# Substitutions in a minibinder against a probable 6-phosphogluconolactonase

A phenylalanine on a strand of the target, a probable 6-phosphogluconolactonase from asterids, offered a broad aromatic face among leucines and valines. Polar and charged residues bordered this hydrophobic patch.

Target sequence: MHSINDTVTAEQAAEDYEFLIRQLVRTRVINVSEINDCPKFDLVLLGMGPDGHIASLFPNHSVLNEKDQWVTFITDSPKPPPERITFTFPVINSASNVAVVVTGSSKAEAAHLAIDDIGPDSPQLPARMVQPIKGKLVWFLDAAAASRLDGIKASE

Starting 64-residue minibinder: ELDFDNPEQVSSKEGLAAWLFKLDGNYYGLIYSDEDEDIPYMKDIEAESDEEAVEKFKKYLEEQ

Computed backbone of the complex, before any changes:
């Protein structure tokens, strides 16, 4: 429900959160992926914007290419507020289960572009880049958000 | 049968989308409001069967 703790900088918030996760991994509260040493969460919950962003991973932003940090920050978010923290794709894609929740017709095209097999020339929306390595991905859509999906009659 | 990849959409009121699923033996209600598109809400549902979980989640939603 809340975006950012406004009592600290985005950089400090990202550092604090990553430090917490590293302690939970060290004490074996959280497992690690066998493939990339990222924390392996049991379930990651994401919303999606009409531009196809998830978490604070926005289209055409360099944050999409972060491979080393588990939690990072941006200061130039195209959607207010400009300062945000986010999980990175290595962490999201290391999860056992990922849920992407999308409602409303304003998001139907982005959902189509993120879900359907549109071929190799399709835009690379951040939501499309959610591809758990050894996990399940489930989209939770209302009828309006699902209205542009190819060949799918029942929404989830 | 409920599962993470076979959820049931539960009757939603205007502006409130909700789904029920089972993951690793536990039931979860997933609730999303258009008001805050960044953070879906998840509610643990204590139930012994899919049918009980559906009934409890519907009751919870009616009380919101």
């Amino acid at each position: 429900m809340h975006s950012i703790n406004d009592t600290v900088t985005a950089e400090q918030a990202a550092e604090d959160y990553e430090f917490l996760i590293r302690q939970l991994v060290r004490t074996r509260v959280i497992n690690v992926s066998e493939i990339n040493d990222c924390p392996k969460f049991d379930l990651v919950l994401l919303g999606m914007g009409p531009d196809g962003h998830i978490a604070s991973l926005f289209p055409n932003h360099s944050v999409l290419n972060e491979k080393d940090q588990w939690v990072t920050f941006i200061t130039d978010s195209p959607k207010p507020p400009p300062e945000r923290i986010t999980f990175t794709f290595p962490v999201i894609n290391s999860a056992s289960n990922v849920a992407v929740v999308v409602t409303g017709s304003s998001k139907a095209e982005a959902a189509h572009l993120a879900i359907d097999d549109i071929g190799p020339d399709s835009p690379q929306l951040p939501a499309r880049m959610v591809q758990p390595i050894k996990g399940k991905l489930v989209w939770f859509l209302d009828a309006a958000a699902a209205s542009r999906l190819d060949g799918i009659k029942a929404s989830e | 049968e409920l599962d993470f990849d076979n959820p049931e959409q539960v009757s939603s009121k205007e502006g409130l989308a909700a789904w029920l699923f089972k993951l690793d033996g536990n039931y979860y209600g997933l609730i999303y409001s258009d008001e805050d598109e960044d953070i879906p809400y998840m509610k643990d549902i204590e139930a012994e069967s899919d049918e009980e979980a559906v009934e409890k989640f519907k009751k919870y939603l009616e009380e919101q």

All structures and binding changes described here were computed, and none was measured in the lab. Each variant was built on the working design, the best up to that point, and compared with it.

## F21->L/L30->F

In the binder's second strand, F21 lay against that phenylalanine, target F140. On the third strand, L30 touched target L45, V101 and F140. This pair of substitutions was modeled, and it appeared to impair binding, so it was dropped.

The variant could not be placed reliably on the target. Moving the aromatic ring between strands preserved the composition but may have spoiled the fit.

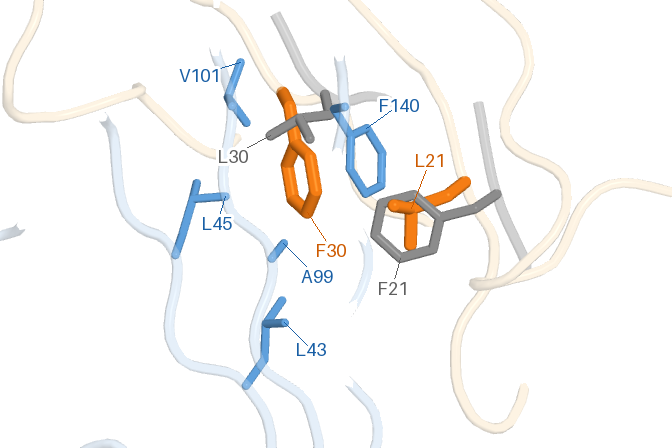
F21->L/L30->F near target L45, V101 and F140, with old side chains in gray, new ones in orange and target residues in blue. Throughout, dashed lines are the polar contacts of just the one model drawn; the description keeps to bonds found in a majority of the models.

## F4->V/P7->L

Binder F4 reached from a loop to target L43, N97, V98, A99, K136, V138 and F140, while P7 touched F140 and E156. It would seem that these substitutions left predicted affinity lower, and neither was kept.

No dependable binding arrangement emerged. Valine probably could not fill the space of a phenyl ring, and losing proline may have loosened the loop.

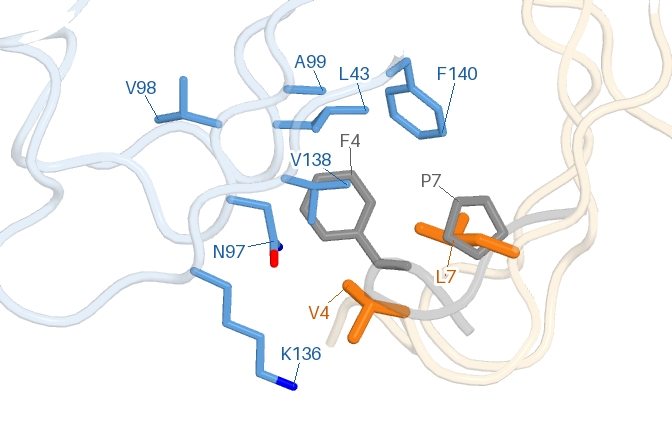
F4->V/P7->L near target L43, A99, V138 and F140.

## P7->M/W19->Y

Binder P7, beside target F140 and E156, was replaced along with W19, whose second-strand ring covered target V101, F140 and L141. Due to this pair, the predicted interaction was severely undermined, and the working design stood.

The binder's position was again uncertain. A more flexible loop or a tyrosine hydroxyl facing nonpolar surface could each have been costly.

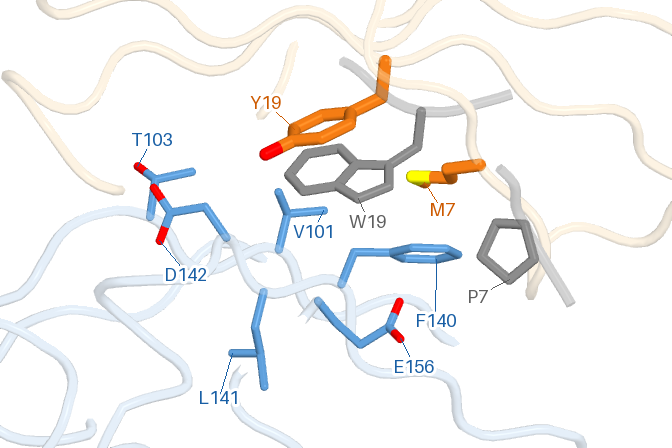
P7->M/W19->Y near target V101, F140, L141 and E156.

## I39->Y/M42->L

Binder I39, in a loop, had no consistent partner, whereas M42 on the fourth strand met target L43 and L45. As a result of these substitutions, predicted affinity increased, and the variant became the working design.

L42 kept both leucine contacts, and Y39 found no lasting one. Nearby, binder D38 gained a hydrogen bond to target H53 and a salt bridge to K79, and binder P40 reached G47, although P7 lost E156. The pair may have seated the 38–40 loop better, with either substitution responsible.

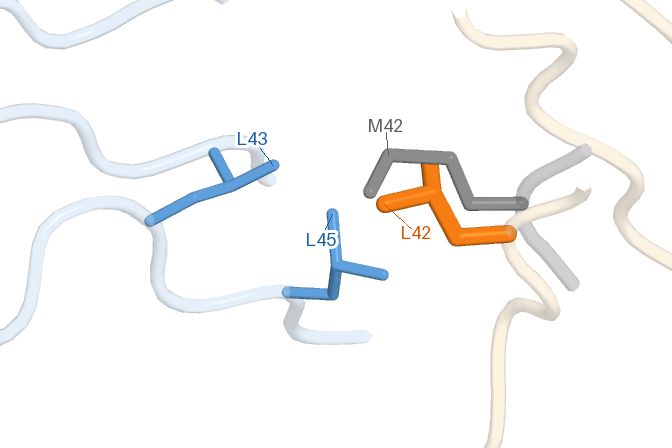
M42->L beside target L43 and L45.

## Q9->L/D34->E

On the binder's first strand, Q9 only grazed target D142, while loop residue D34 hydrogen-bonded to target T103. The computed verdict was improved binding, and both substitutions were carried forward.

E34 retained the hydrogen bond, L9 had no regular partner, and binder L30 lost target L45. Glutamate's extra methylene might have eased the reach to T103, but the contacts did not explain the gain.

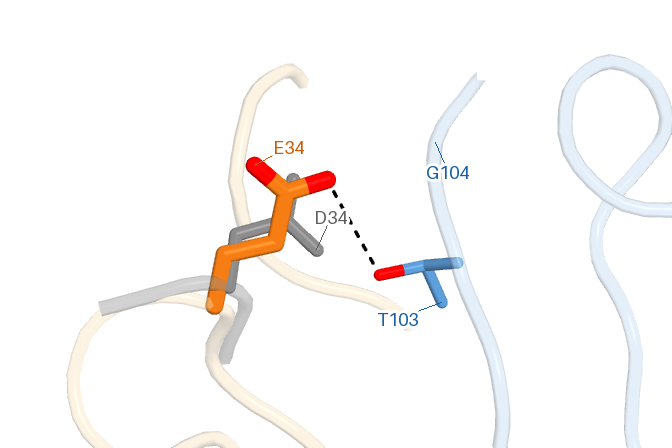
D34->E beside target T103 and G104.

## L30->D/E34->H

Binder L30 now rested against target V101 and F140, and E34 held the hydrogen bond to T103. The effect of replacing both on predicted binding was strongly negative, so the variant was discarded.

H34 still bonded to T103, which binder W19 now also touched. D30 sat against target L45 and F140, away from V101. The likelier culprit was this carboxylate, which would shed water without finding a compensating charge, though histidine may have contributed.

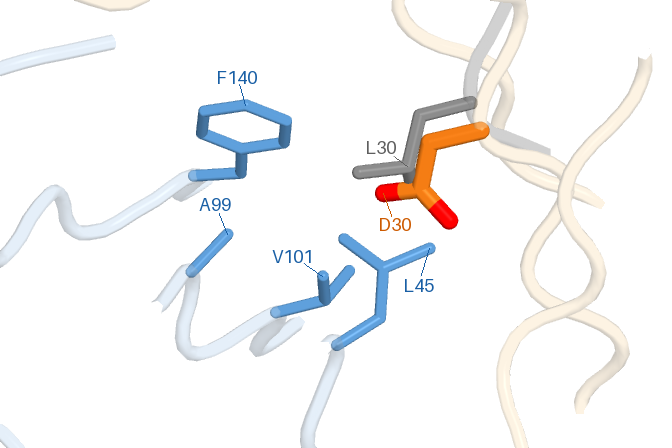
L30->D among target L45, A99, V101 and F140.

## Y32->A/P40->K

On the third strand, binder Y32 covered target V101 and T103 and hydrogen-bonded to K107. Binder P40 nestled in a loop against target L45, L46, G47 and V101. Modeling these substitutions suggested greatly impaired binding, and they were set aside.

A32 scarcely reached the target, K40 had no stable contact, and the binder shifted. Binder E37 lost its salt bridge to target K107, while the backbone of binder residues 33 and 34 took over bonding to T103. Removing two rings from the V101 surface probably left it poorly covered.

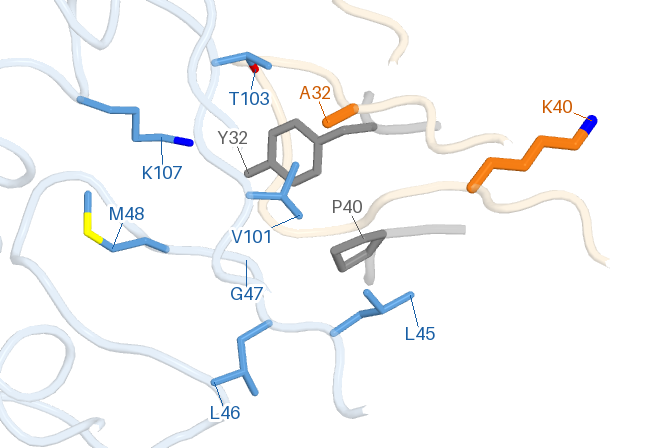
Y32->A/P40->K near target L45, L46, V101, T103 and K107.

## P7->V/D38->E/L42->F

Binder P7 touched target F140, and L42 met target L43 and L45. Binder D38 hydrogen-bonded to target H53 and formed salt bridges with K79 and R84. The three substitutions seemed to leave predicted affinity much lower, and none was retained.

No trustworthy complex was obtained. Glutamate preserved the charge but may have overshot its partners; crowding by F42 or loss of the proline were also plausible causes.

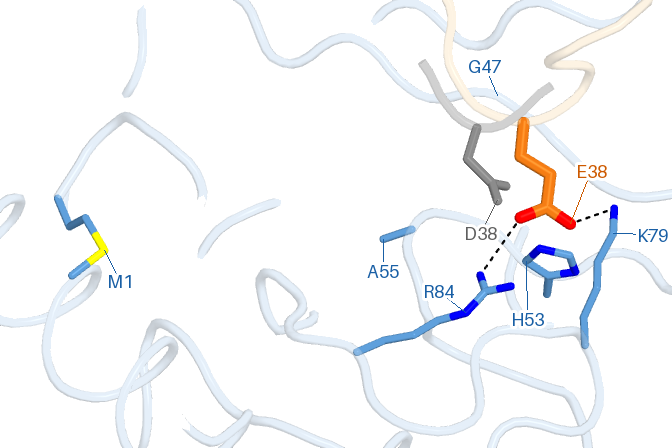
D38->E near target H53, K79 and R84.

## V10->I/S12->N

Both positions lay on the binder's first strand, where V10 had no persistent target contact and S12 brushed target D142. Owing to this pair, the modeled interaction was reinforced, giving a new working design.

N12 lay against D142 and hydrogen-bonded to it, and binder D38 settled against target H53. Asparagine's amide probably reached the carboxylate more readily than serine's short hydroxyl. I10 had no contact but could have helped through its preference for strands.

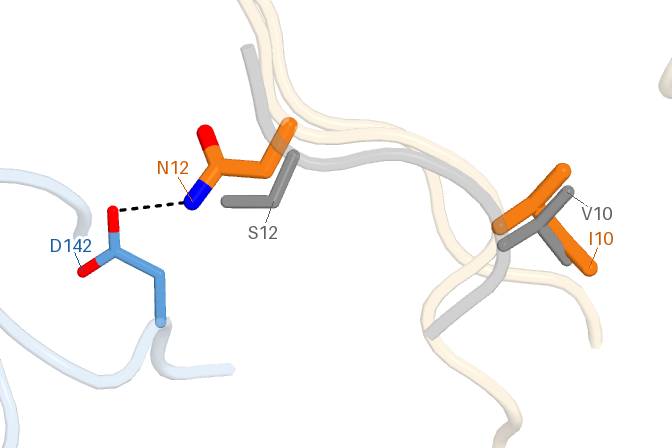
V10->I/S12->N near target D142.

## W19->F/D36->Y

Binder W19 covered target V101, F140 and L141, while loop residue D36 had no fixed partner. Predicted affinity decreased as a result of these substitutions, and the working design was unchanged.

F19 kept those contacts and added T103, whereas Y36 engaged nothing consistently. Binder L30 regained target L45, but binder D5 lost its salt bridge to target K136 and binder L42 lost L43. These distant losses may have mattered more than ring size.

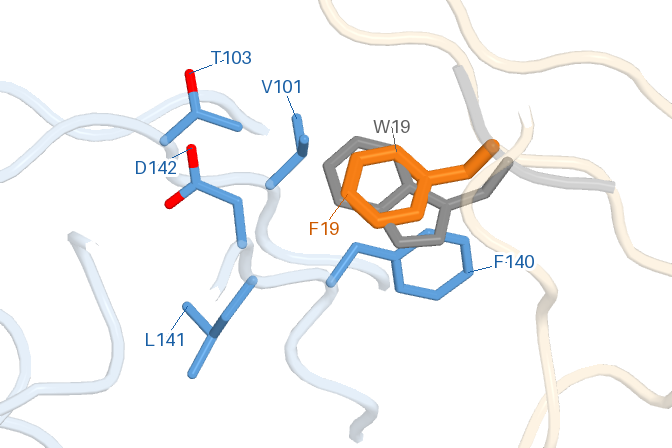
W19->F near target V101, T103, F140 and L141.

## E35->K/E37->P

In the loop after the binder's third strand, E35 had no regular partner, while E37 formed salt bridges with target K79 and K107. The predicted verdict was worsened binding, and the pair was rejected.

K35 found no partner, and P37 only skimmed target G47 and K107. Binder E34, D38 and P40 also lost contacts with target T103, H53 and G47, respectively. Making the loop less acidic near lysines, while constraining its backbone, probably disturbed the fit.

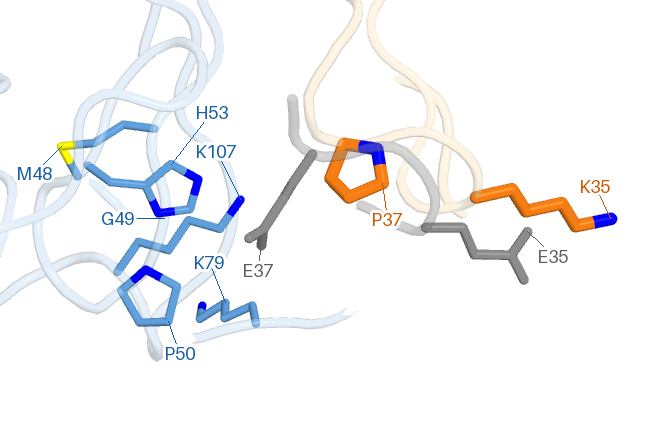
E35->K/E37->P near target H53, K79 and K107.

## W19->F/L30->V

Binder W19 and L30 both touched target V101 and F140, with W19 also reaching L141. The effect of shrinking both on predicted binding was roughly neutral, so the working design stayed.

F19 again added T103, V30 touched only L45, and binder L9 met target D142. Gains and losses in nonpolar contact may have balanced.

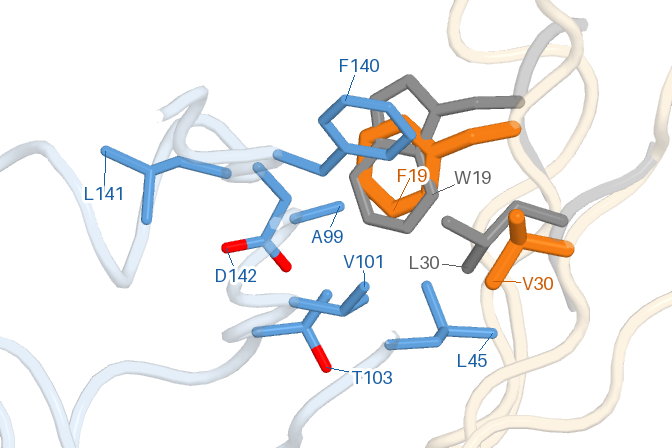
W19->F/L30->V near target L45, V101, T103 and F140.

## E14->D/W19->F/K22->L

Neither binder E14, in a loop, nor K22, on the second strand, contacted the target consistently; W19 covered target V101, F140 and L141. When modeled, this combination appeared to impair binding sharply, and it was abandoned.

F19 preserved the tryptophan's contacts, while D14 and L22 made none. Binder Y32 and E34 lost their hydrogen bonds to target K107 and T103, although E34 gained a salt bridge to K107, and binder L30 left V101. Since F19 had been tolerated alongside V30, the other substitutions may have acted indirectly through the binder's fold.

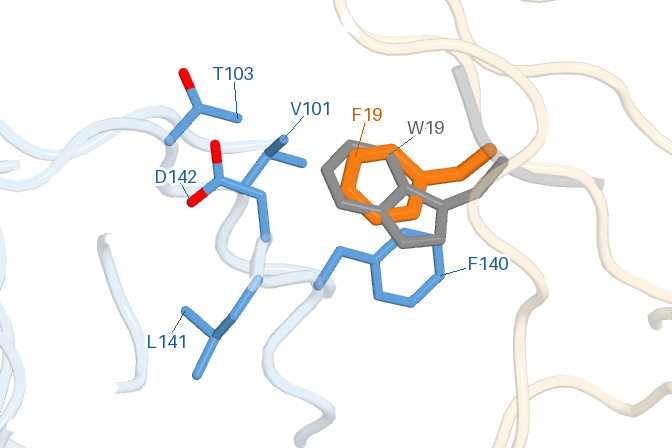
W19->F beside target V101, F140 and L141.

## F21->I/Y39->F/P40->K

Binder F21 touched target F140, Y39 by now touched target M1, and P40 met target L45, L46, G47 and V101. These substitutions seemed to leave expected affinity far lower and were not adopted.

The binder had no convincing placement. Both variants containing K40 had fared very poorly, consistent with a long, charged side chain being unsuited to this nonpolar spot, though neither tested it alone.

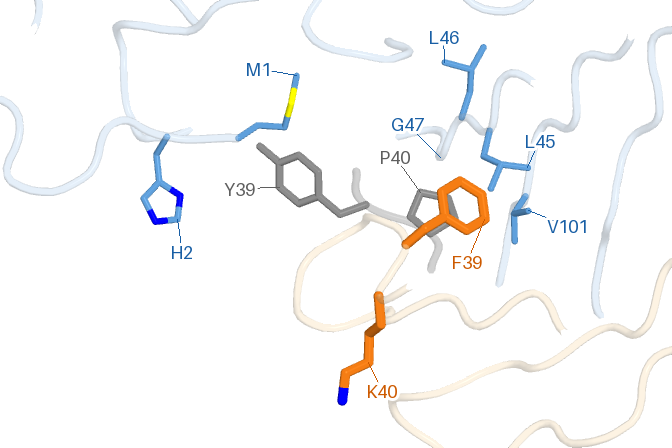
Y39->F/P40->K near target M1, L45, L46 and V101.

## E1->S/W19->F/L30->V

The binder's N-terminal E1 had no lasting contact, while W19 and L30 shared target V101 and F140, and W19 also met L141. With these substitutions the predicted interaction was reinforced, and this became the working design.

F19 added T103, V30 touched L45 and V101, binder L9 met target D142, and binder L23 lost target L43. Only E1->S distinguished this variant from the neutral W19->F/L30->V, so it made the difference in this background. S1 had no target partner, however, and the contacts left its role unclear.

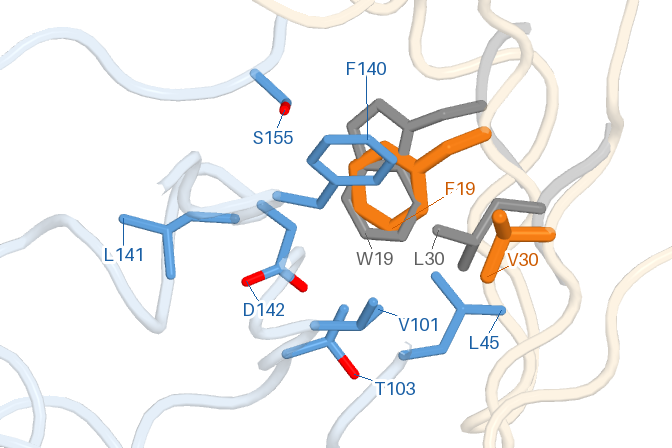
W19->F/L30->V beside target L45, V101, F140 and L141.

## F19->I/L23->Q/D38->S

Binder F19 covered target V101, T103, F140 and L141, second-strand L23 touched target N97, and D38 engaged target H53, K79 and R84. As a result of replacing all three, predicted affinity fell steeply, and the substitutions were dropped.

No reliable bound structure resulted. Serine could not form salt bridges and isoleucine lacked a flat ring, so both the charged and nonpolar regions probably suffered.

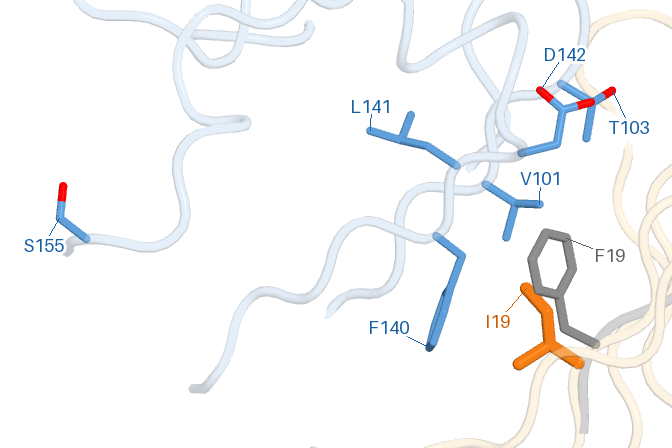
F19->I near target V101, T103, F140 and L141.

## What the predictions favor

The best design overall carried E1->S/Q9->L/V10->I/S12->N/W19->F/L30->V/D34->E/I39->Y/M42->L. It was predicted to bind far better than the start, with a confidently modeled interface.

Final sequence: SLDFDNPELISNKEGLAAFLFKLDGNYYGVIYSEEDEDYPYLKDIEAESDEEAVEKFKKYLEEQ

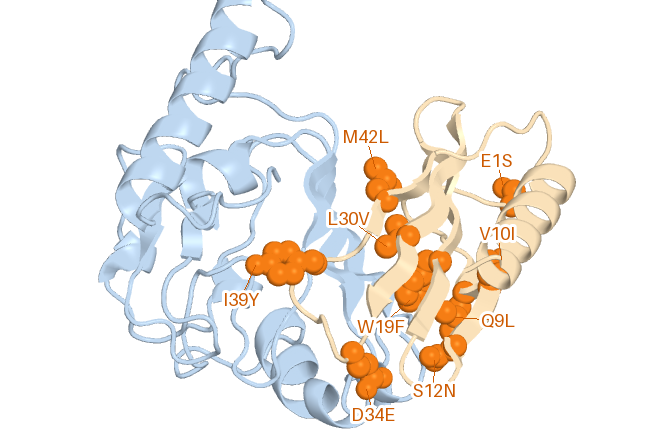
The final complex, with the target pale blue, the binder pale orange and side chains that differ from the start as orange spheres.

Because substitutions came in groups, most preferences were inferred. The predictions favored nonpolar cover for the target's strands: binder F4, P7, F21 and tryptophan or phenylalanine at 19 around target F140, with leucine or valine at 30, P40 and L42 over target L43, L45 and V101. Binder Y32 usefully combined a ring over V101 with a hydrogen bond to K107.

At the rim, they favored binder N12 as a hydrogen-bond donor to target D142, E34 as an acceptor from T103, and acidic E37 and D38 facing H53, K79, R84 and K107. They argued against placing charge at binder 30 or 40, removing the rings at 4, 7, 19, 21 or 32, and neutralizing the acids at 37 and 38.